The target was a Cache domain-containing protein from Betaproteobacteria: MNRFQFFAKASLATLILATGSAVFAGTANDVLPEIKAIAAKPEVIAAVKAQNGKGLTLDAIKAMDSKWIAASGGLPEGKAMMESPVSKALLAAEKAKPYFTETILTDNQGANVAISSMTSDYWQGDEPKFVKAWADGKGDDYIARAKKDESSGAVVSQVSVPVMEGGKAIGTLTIGVNLQALP

The starting design was a 72-residue minibinder: SKKEKEIEKSKEEIQDAIFNDKDFSAKQKRILLIATVEGYEELTKKNLTPKEIAEKMKERLEEMVKENPELQ

Co-folded model of the target and the binder:
């Protein structure tokens, strides 16, 4: 195919989107094993299990989400979450790679368990990064389309993987990948 | 807004076309995808329709392929 004419055939790309689990990351498979290794750490699994065990209702999660959004980064519960041992461990894993940014760990309902930096909301449960990786409890890998990250100015693709235990997903891990920093 | 959703949709379509191209390397795709995200940010600030933005972005990417040795 002539390279400068490939946009004339963009309709074929739409069909491929409907069949693929990995939509976009450029070198998506290079970072996926690293992220899956983080999601498999015992302290990550333990933190997700502990939150799942609280039996939070969706109504309680949405009430916390509303408080979190309204506080615009000032919610004491969010600051306490960032200071938790699992959040600090995730931040350390994130800082070990120049291309990782913004780590979010969720429970089986998409509610934040741990975060490396403050998020705009507490509940991720209606967002593709959770829904696609949770995959109705089966777990799947999901690579989001690239977006401009306004806080850093970098072009970032969010990569989401399930947190797995006993062959089933118990939560999800999302890490932003700075495409400009990839080797 | 409806305009913002149309812009986002066209950006996604261009990104999908780049991602699914069979001739570009992974590194070449990354160059084009970064250029797409940054170009849409710039073009959206102008007084252009969603269709005009998409057409200008496609023209820029095609010019990049012609002029950048890394994309050839």
């Amino acid at each position: 195919m002539n390279r400068f004419q490939f946009f004339a055939k963009a309709s074929l790309a739409t069909l491929i989107l409907a069949t693929g689990s990995a939509v976009f990351a450029g070198t998506a498979n290079d970072v996926l094993p690293e992220i899956k290794a983080i999601a498999a750490k015992p302290e990550v699994i333990a933190a997700v299990k502990a939150q799942n065990g609280k039996g939070l209702t969706l109504d309680a999660i949405k009430a916390m989400d509303s408080k979190w959004i309204a506080a615009s980064g000032g919610l004491p519960e969010g600051k306490a979450m960032m200071e938790s041992p699992v959040s600090k461990a995730l931040l350390a894993a994130e800082k070990a790679k120049p291309y990782f940014t913004e780590t979010i760990l969720t429970d089986n309902q998409g509610a934040n368990v741990a975060i490396s930096s403050m998020t705009s909301d507490y509940w991720q449960g209606d967002e593709p990064k959770f829904v696609k990786a949770w995959a109705d409890g089966k777990g799947d890998d999901y690579i989001a389309r690239a977006k401009k990250d306004e806080s850093s100015g970098a072009v970032v693709s969010q990569v989401s993987v399930p947190v797995m235990e006993g062959g089933k997903a118990i939560g999800t891990l999302t890490i932003g990948v700075n495409l400009q920093a990839l080797p | 807004s409806k305009k913002e959703k149309e812009i986002e949709k066209s950006k996604e379509e261009i990104q999908d076309a780049i991602f699914n191209d069979k001739d570009f390397s992974a590194k070449q795709k990354r160059i084009l995808l970064i250029a797409t995200v940054e170009g849409y940010e710039e073009l959206t600030k102008k007084n252009l329709t969603p269709k005009e933005i998409a057409e200008k972005m496609k023209e820029r990417l095609e010019e990049m392929v012609k002029e950048n040795p890394e994309l050839q």

The site combined several kinds of surface. The binder's first helix met target Arg145 and Ala146. Its second lay against target strand residues Lys147, Lys148 and Val155 and reached the C-terminal stretch from Leu179 to Pro183. The target's N-terminal region, including Phe6, Phe7 and Val23, supplied further contacts, mainly to the first and third helices. All structures and binding outcomes here came from computation, with nothing measured in the lab.

## Design 1: E38L

Binder Glu38, in helix 2, hydrogen-bonded to target Gln180. With E38L, the binder was expected to bind about as tightly, and the change was not kept. Leu38 rested against target Val155 instead, so a new hydrophobic contact may have offset the lost hydrogen bond.

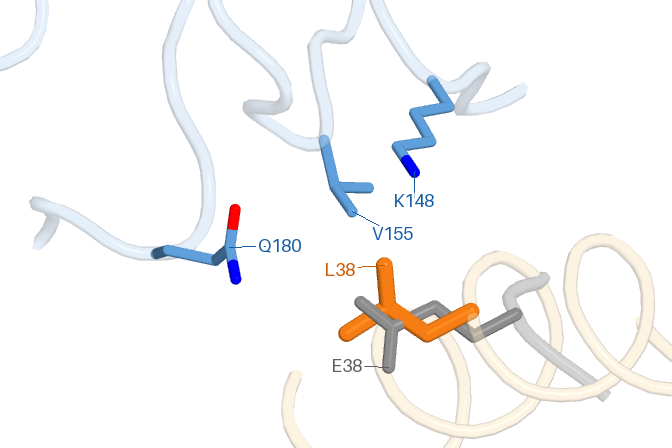
E38L is shown with the old side chain in gray, the new one in orange, and target Lys148, Val155 and Gln180 in blue. Dashes in these pictures mark polar contacts in a single prediction; the text counts only contacts that most of the models share.

## Design 2: R30Y

Binder Arg30, in helix 2, lay against target Leu179 and Leu182 and hydrogen-bonded to the backbone of Pro183. Under R30Y, predicted affinity went down sharply, and the parent sequence stayed. The binder could not be placed reliably on the target. Arginine offers a flexible stalk for packing and a charged tip for hydrogen bonding, and a rigid tyrosine ring probably could not do both jobs here.

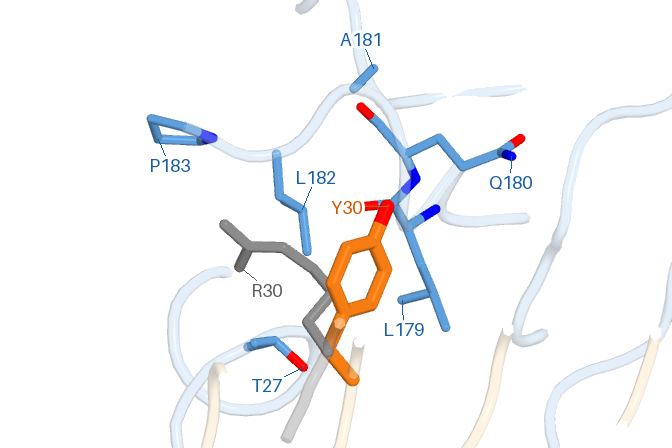
R30Y is shown with target Thr27 and the stretch from Leu179 to Pro183.

## Design 3: D16E+E41S

Binder Asp16, in helix 1, formed a salt bridge with target Arg145, and binder Glu41, in helix 2, formed one with target Lys148. When D16E+E41S was tried, modelled binding dropped steeply, and the pair was discarded.

In a shifted pose, Glu16 touched target Val23, while Ser41 touched target Lys148 and hydrogen-bonded to Glu150. Both salt bridges were gone, as was the bond from binder Gln15 to the target Ala146 backbone. These losses plausibly explained the drop, though neither change could be blamed alone.

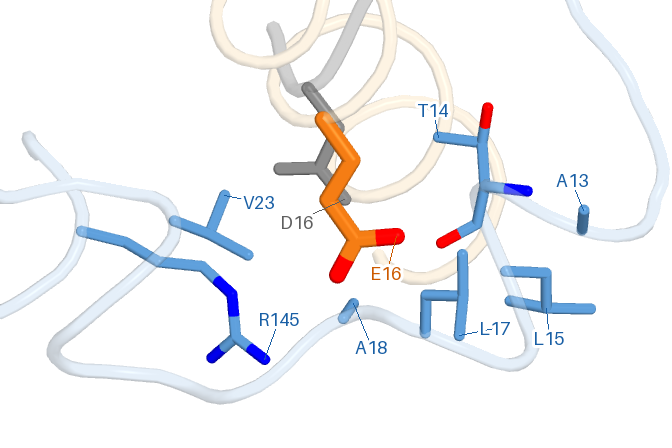
D16E is shown with target residues including Leu15, Ala18, Val23 and Arg145.

## Design 4: Q15I+E55K

Binder Gln15, in helix 1, hydrogen-bonded to the backbone of target Ala146, whereas binder Glu55, in helix 3, had no consistent contact. The prediction made Q15I+E55K a heavy loser for binding, so it was dropped. No dependable pose emerged. Isoleucine's side chain cannot form hydrogen bonds, which made Q15I the likelier cause, but the charge reversal at position 55 may also have mattered.

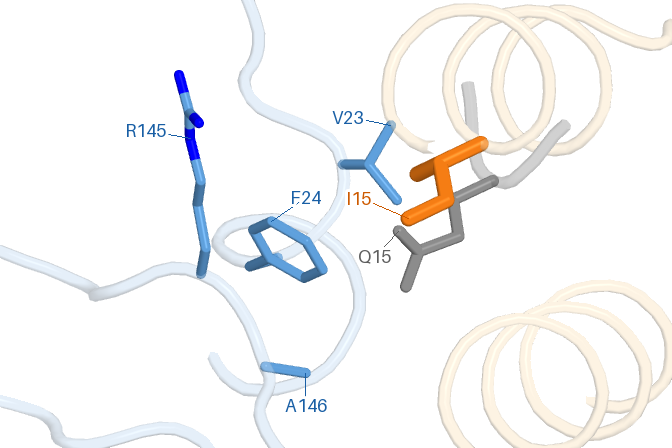
Q15I is shown with target Val23, Phe24, Arg145 and Ala146.

## Design 5: E41L+L61R

Binder Glu41 paired with target Lys148, and binder Leu61, in helix 3, sat against target Phe7. With E41L+L61R, the binder was expected to bind far less tightly, and the parent sequence was retained. The complex was too uncertain to read contacts from. Either change could have hurt, since one removed the acid facing a lysine and the other put a charge into a hydrophobic contact.

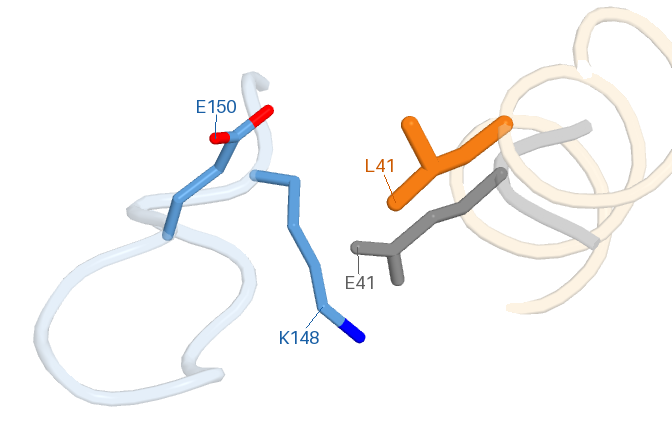
E41L is shown with target Lys148 and Glu150.

## Design 6: E12K

Binder Glu12, in helix 1, lay along target Arg145 and formed a salt bridge with it. Under E12K, computed affinity fell a long way, and the change was rejected. Lys12 still touched the arginine, but now held a positive charge beside it. Turning attraction into repulsion was the likely cause, suggesting that contact alone was not enough at this position.

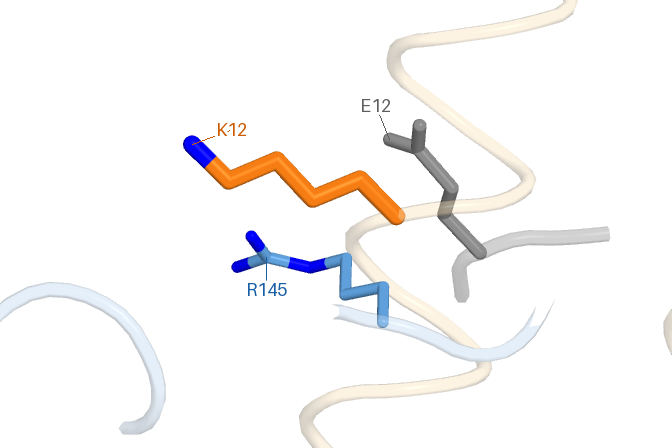
E12K is shown with target Arg145.

## Design 7: E13D+E41D

Two binder glutamates were each shortened by one carbon: Glu13, in helix 1, which had no stable target contact, and Glu41, the partner of target Lys148. When E13D+E41D was tried, modelled binding rose, and this design became the parent sequence.

Asp13 likewise made no lasting contact. Asp41 kept the salt bridge and also packed against target Lys148, although it sat near the like charge of target Glu150. A snugger fit with the lysine may have helped, but the two changes were not tested separately.

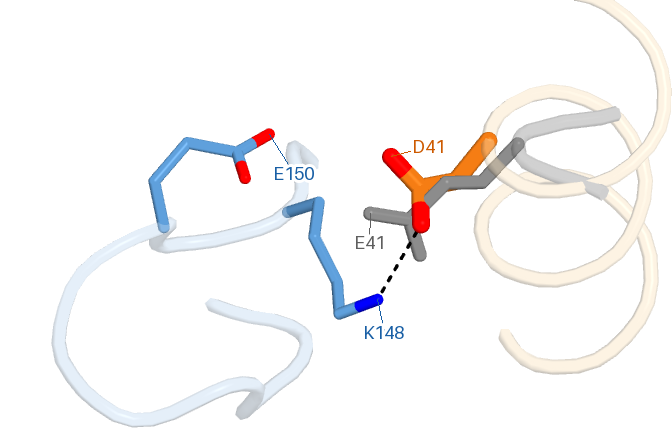
E41D is shown with target Lys148 and Glu150.

## Design 8: F19M

In the new parent sequence, binder Phe19, in helix 1, leaned on target Phe24. F19M was a predicted winner for binding and was carried forward. Met19 kept that contact and reached target Thr27, while binder Gln15 gained packing against target Ala146. The flexible methionine may have fitted this target loop better than a bulky ring, letting the helix settle.

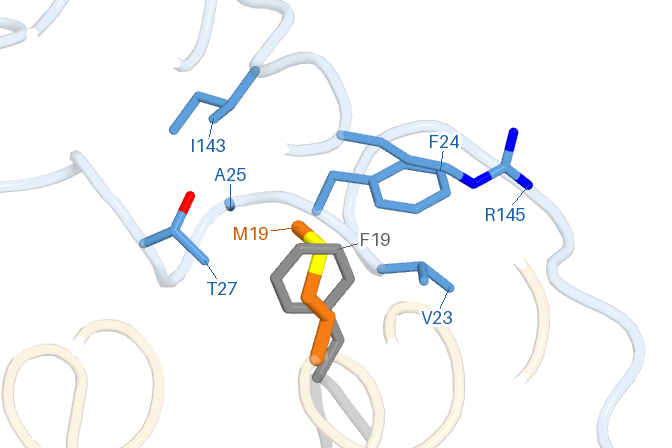
F19M is shown with target Val23, Phe24, Ala25, Thr27, Ile143 and Arg145.

## Design 9: N20E

Binder Asn20, in helix 1, touched target Val23. With N20E, the binder was expected to hold on about as well, and the parent sequence stood. The pose moved, Glu20 found no regular partner, and binder Leu33 lost its contact with target Thr27. Those contacts apparently contributed little, or the new pose made up for them.

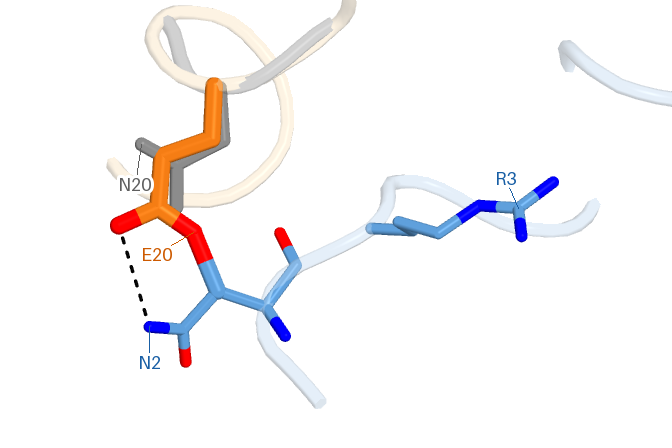
N20E is shown with target Asn2 and Arg3, with the old binder laid onto the new pose.

## Design 10: I14T+F24I

Binder Ile14, in helix 1, contacted target Phe7, and binder Phe24, in the following loop, contacted target Arg3 and Phe6. Under I14T+F24I, predicted affinity held roughly steady, and neither change was kept.

Neither new residue stayed in touch with the target. The binder shifted, however, and its Arg30 gained hydrogen bonds to the backbones of target Leu179 and Leu182. Gains at the target's C-terminus may have balanced losses at its N-terminus.

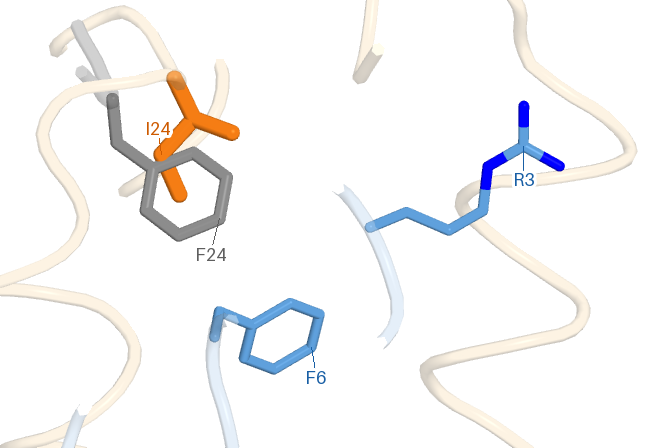
F24I is shown with target Arg3 and Phe6.

## Design 11: D13N+I34F

Binder Asp13 had no persistent contact, while binder Ile34, in helix 2, nestled against target Val155, Leu179 and Gln180. When D13N+I34F was tried, computed binding dropped greatly, and the design was set aside. There was no trustworthy pose to inspect. Phenylalanine may have been too large for the space isoleucine filled, although an effect of the lost charge at position 13 could not be excluded.

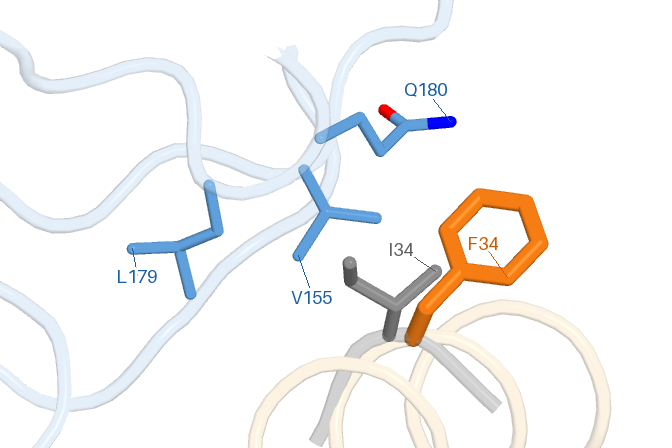
I34F is shown with target Val155, Leu179 and Gln180.

## Design 12: I34N+E62M

This design replaced binder Ile34 in that same patch, along with binder Glu62 in helix 3, which touched target Gln5 and Phe7 and hydrogen-bonded to the latter's backbone. I34N+E62M was a predicted loser by a wide margin and went no further.

The binder's placement was again unresolved. Asparagine brought a polar amide to a largely hydrophobic patch, and methionine gave up glutamate's hydrogen-bonding carboxylate. Either could have been responsible, though both designs that replaced Ile34 fared badly.

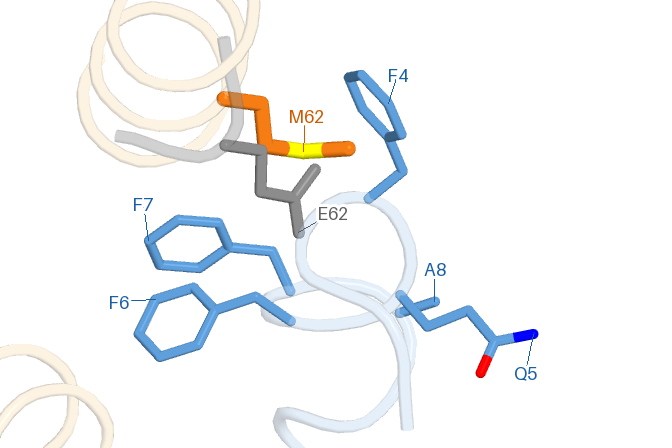
E62M is shown with target Phe4, Gln5, Phe6, Phe7 and Ala8.

## Design 13: M19I

Binder Met19 lay against target Phe24 and Thr27. With M19I, the binder was expected to bind about equally well, so methionine stayed. Ile19 contacted target Ala25 instead. The loop seemed able to accommodate either medium-sized aliphatic side chain, through different contacts.

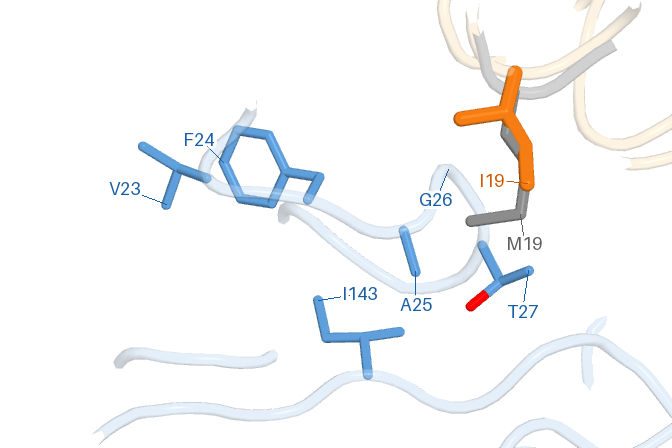
M19I is shown with target Val23 through Thr27 and Ile143.

## Design 14: I14A+M19F

Binder Ile14, which touched target Phe7, was trimmed to alanine, and binder Met19, beside target Phe24 and Thr27, was returned to phenylalanine. Under I14A+M19F, modelled affinity went down, leaving the parent sequence in place.

The pose shifted, Ala14 made no sustained contact, and binder Leu33 came away from target Thr27. Phe19 spread across target Val23, Phe24, Ala25 and Gly26, so broader contact did not guarantee a better prediction. The result agreed with the preference for methionine in design 8, although I14A may have added to the loss.

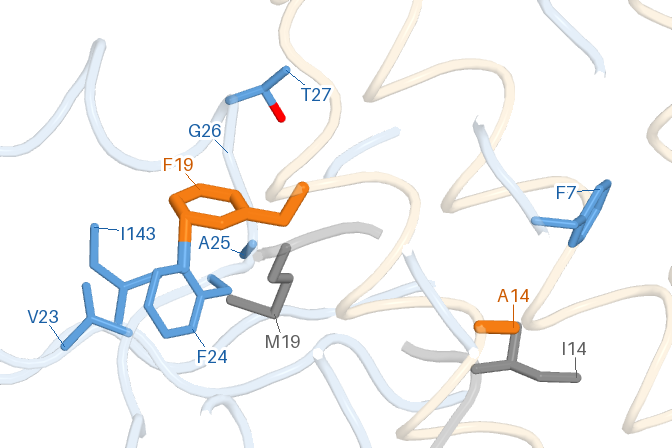
I14A+M19F is shown with target Phe7, Val23 through Thr27, and Ile143.

## Design 15: E12D+D21I

Binder Glu12 was salt-bridged to target Arg145, and binder Asp21, in the loop after helix 1, touched target Phe6. When E12D+D21I was tried, predicted binding stayed about level, and the pair was not adopted.

Asp12 preserved both the packing and the salt bridge, while Ile21 met target Phe7. Taken with E12K, this suggested that negative charge mattered more than side-chain length at position 12.

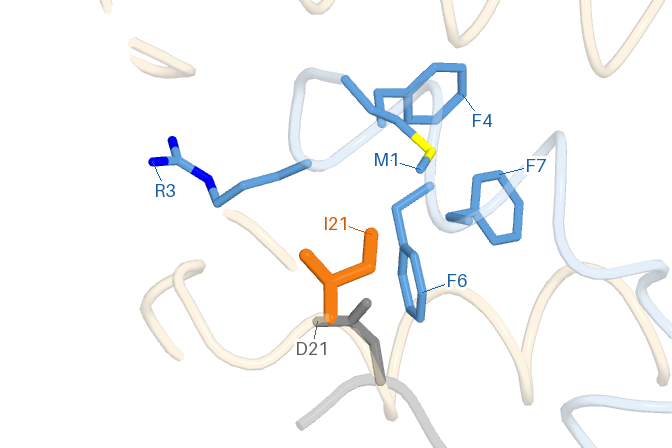
D21I is shown with target Met1, Arg3, Phe4, Phe6 and Phe7.

## Design 16: K11M+V65I

Binder Lys11, in helix 1, had no regular target partner, and binder Val65, in helix 3, rested on target Arg3. K11M+V65I came out a winner for predicted binding and became the parent sequence.

Met11 only grazed target Ala146, and Ile65 had no stable contact, so their own contacts did not explain the gain. Elsewhere, binder Glu8 gained a salt bridge with target Lys147, and binder Met19 added contact with target Ala25. The benefit may have been indirect, and it could not be assigned to either change.

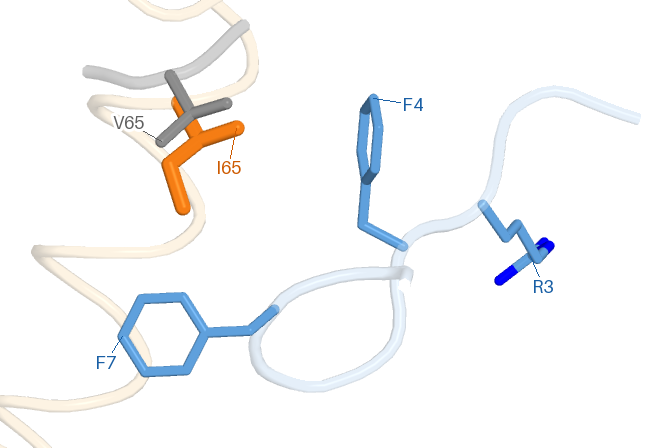
V65I is shown with target Arg3, Phe4 and Phe7.

## The resulting binder

Design 16 was the best overall, carrying K11M+E13D+F19M+E41D+V65I. It was predicted to bind far better than the starting design, and its interface was modelled with confidence.

Its sequence was: SKKEKEIEKSMEDIQDAIMNDKDFSAKQKRILLIATVEGYDELTKKNLTPKEIAEKMKERLEEMIKENPELQ

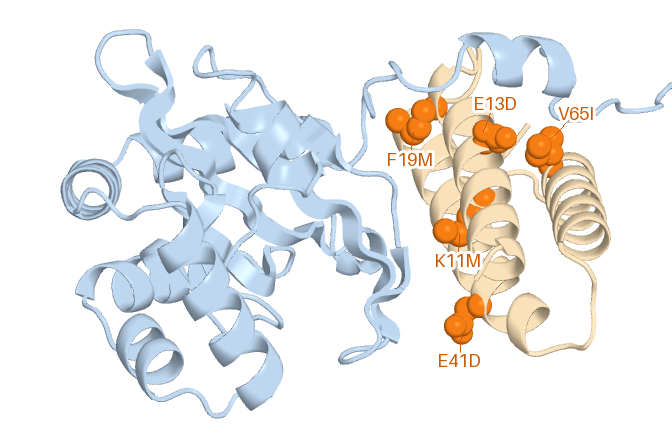
The whole final complex is shown with the target in pale blue, the binder in pale orange, and side chains that differ from the start as orange spheres.

## What the predictions favored

The predictions favored acidic binder residues facing the target's basic stretch: positions 12 and 16 at Arg145, position 41 at Lys148 and, in the final complex, position 8 at Lys147. Either acid appeared acceptable at 12, while the best design had aspartate at 16 and 41. Binder Gln15 complemented these with a hydrogen bond to the target Ala146 backbone.

On binder helix 2, they favored Arg30 against the target's C-terminus, with compact hydrophobic Ile34 and Val37 around target Val155. Binder position 19 did better with methionine than phenylalanine against the loop around target Phe24, and isoleucine served about as well as methionine. Binder Ala17, Leu61 and Glu62 covered target Gln5 to Phe7, while binder positions 20, 21, 24 and 38 tolerated the replacements tried.

The clearest things to avoid were a positive charge at binder position 12 and tyrosine in place of Arg30. With less certainty, because they came in pairs, the predictions also disfavored an aromatic or polar residue at 34, loss of the hydrogen-bonding side chain at 15 or 62, a longer acid at 16, loss of the acid at 41, and a positive charge at 61.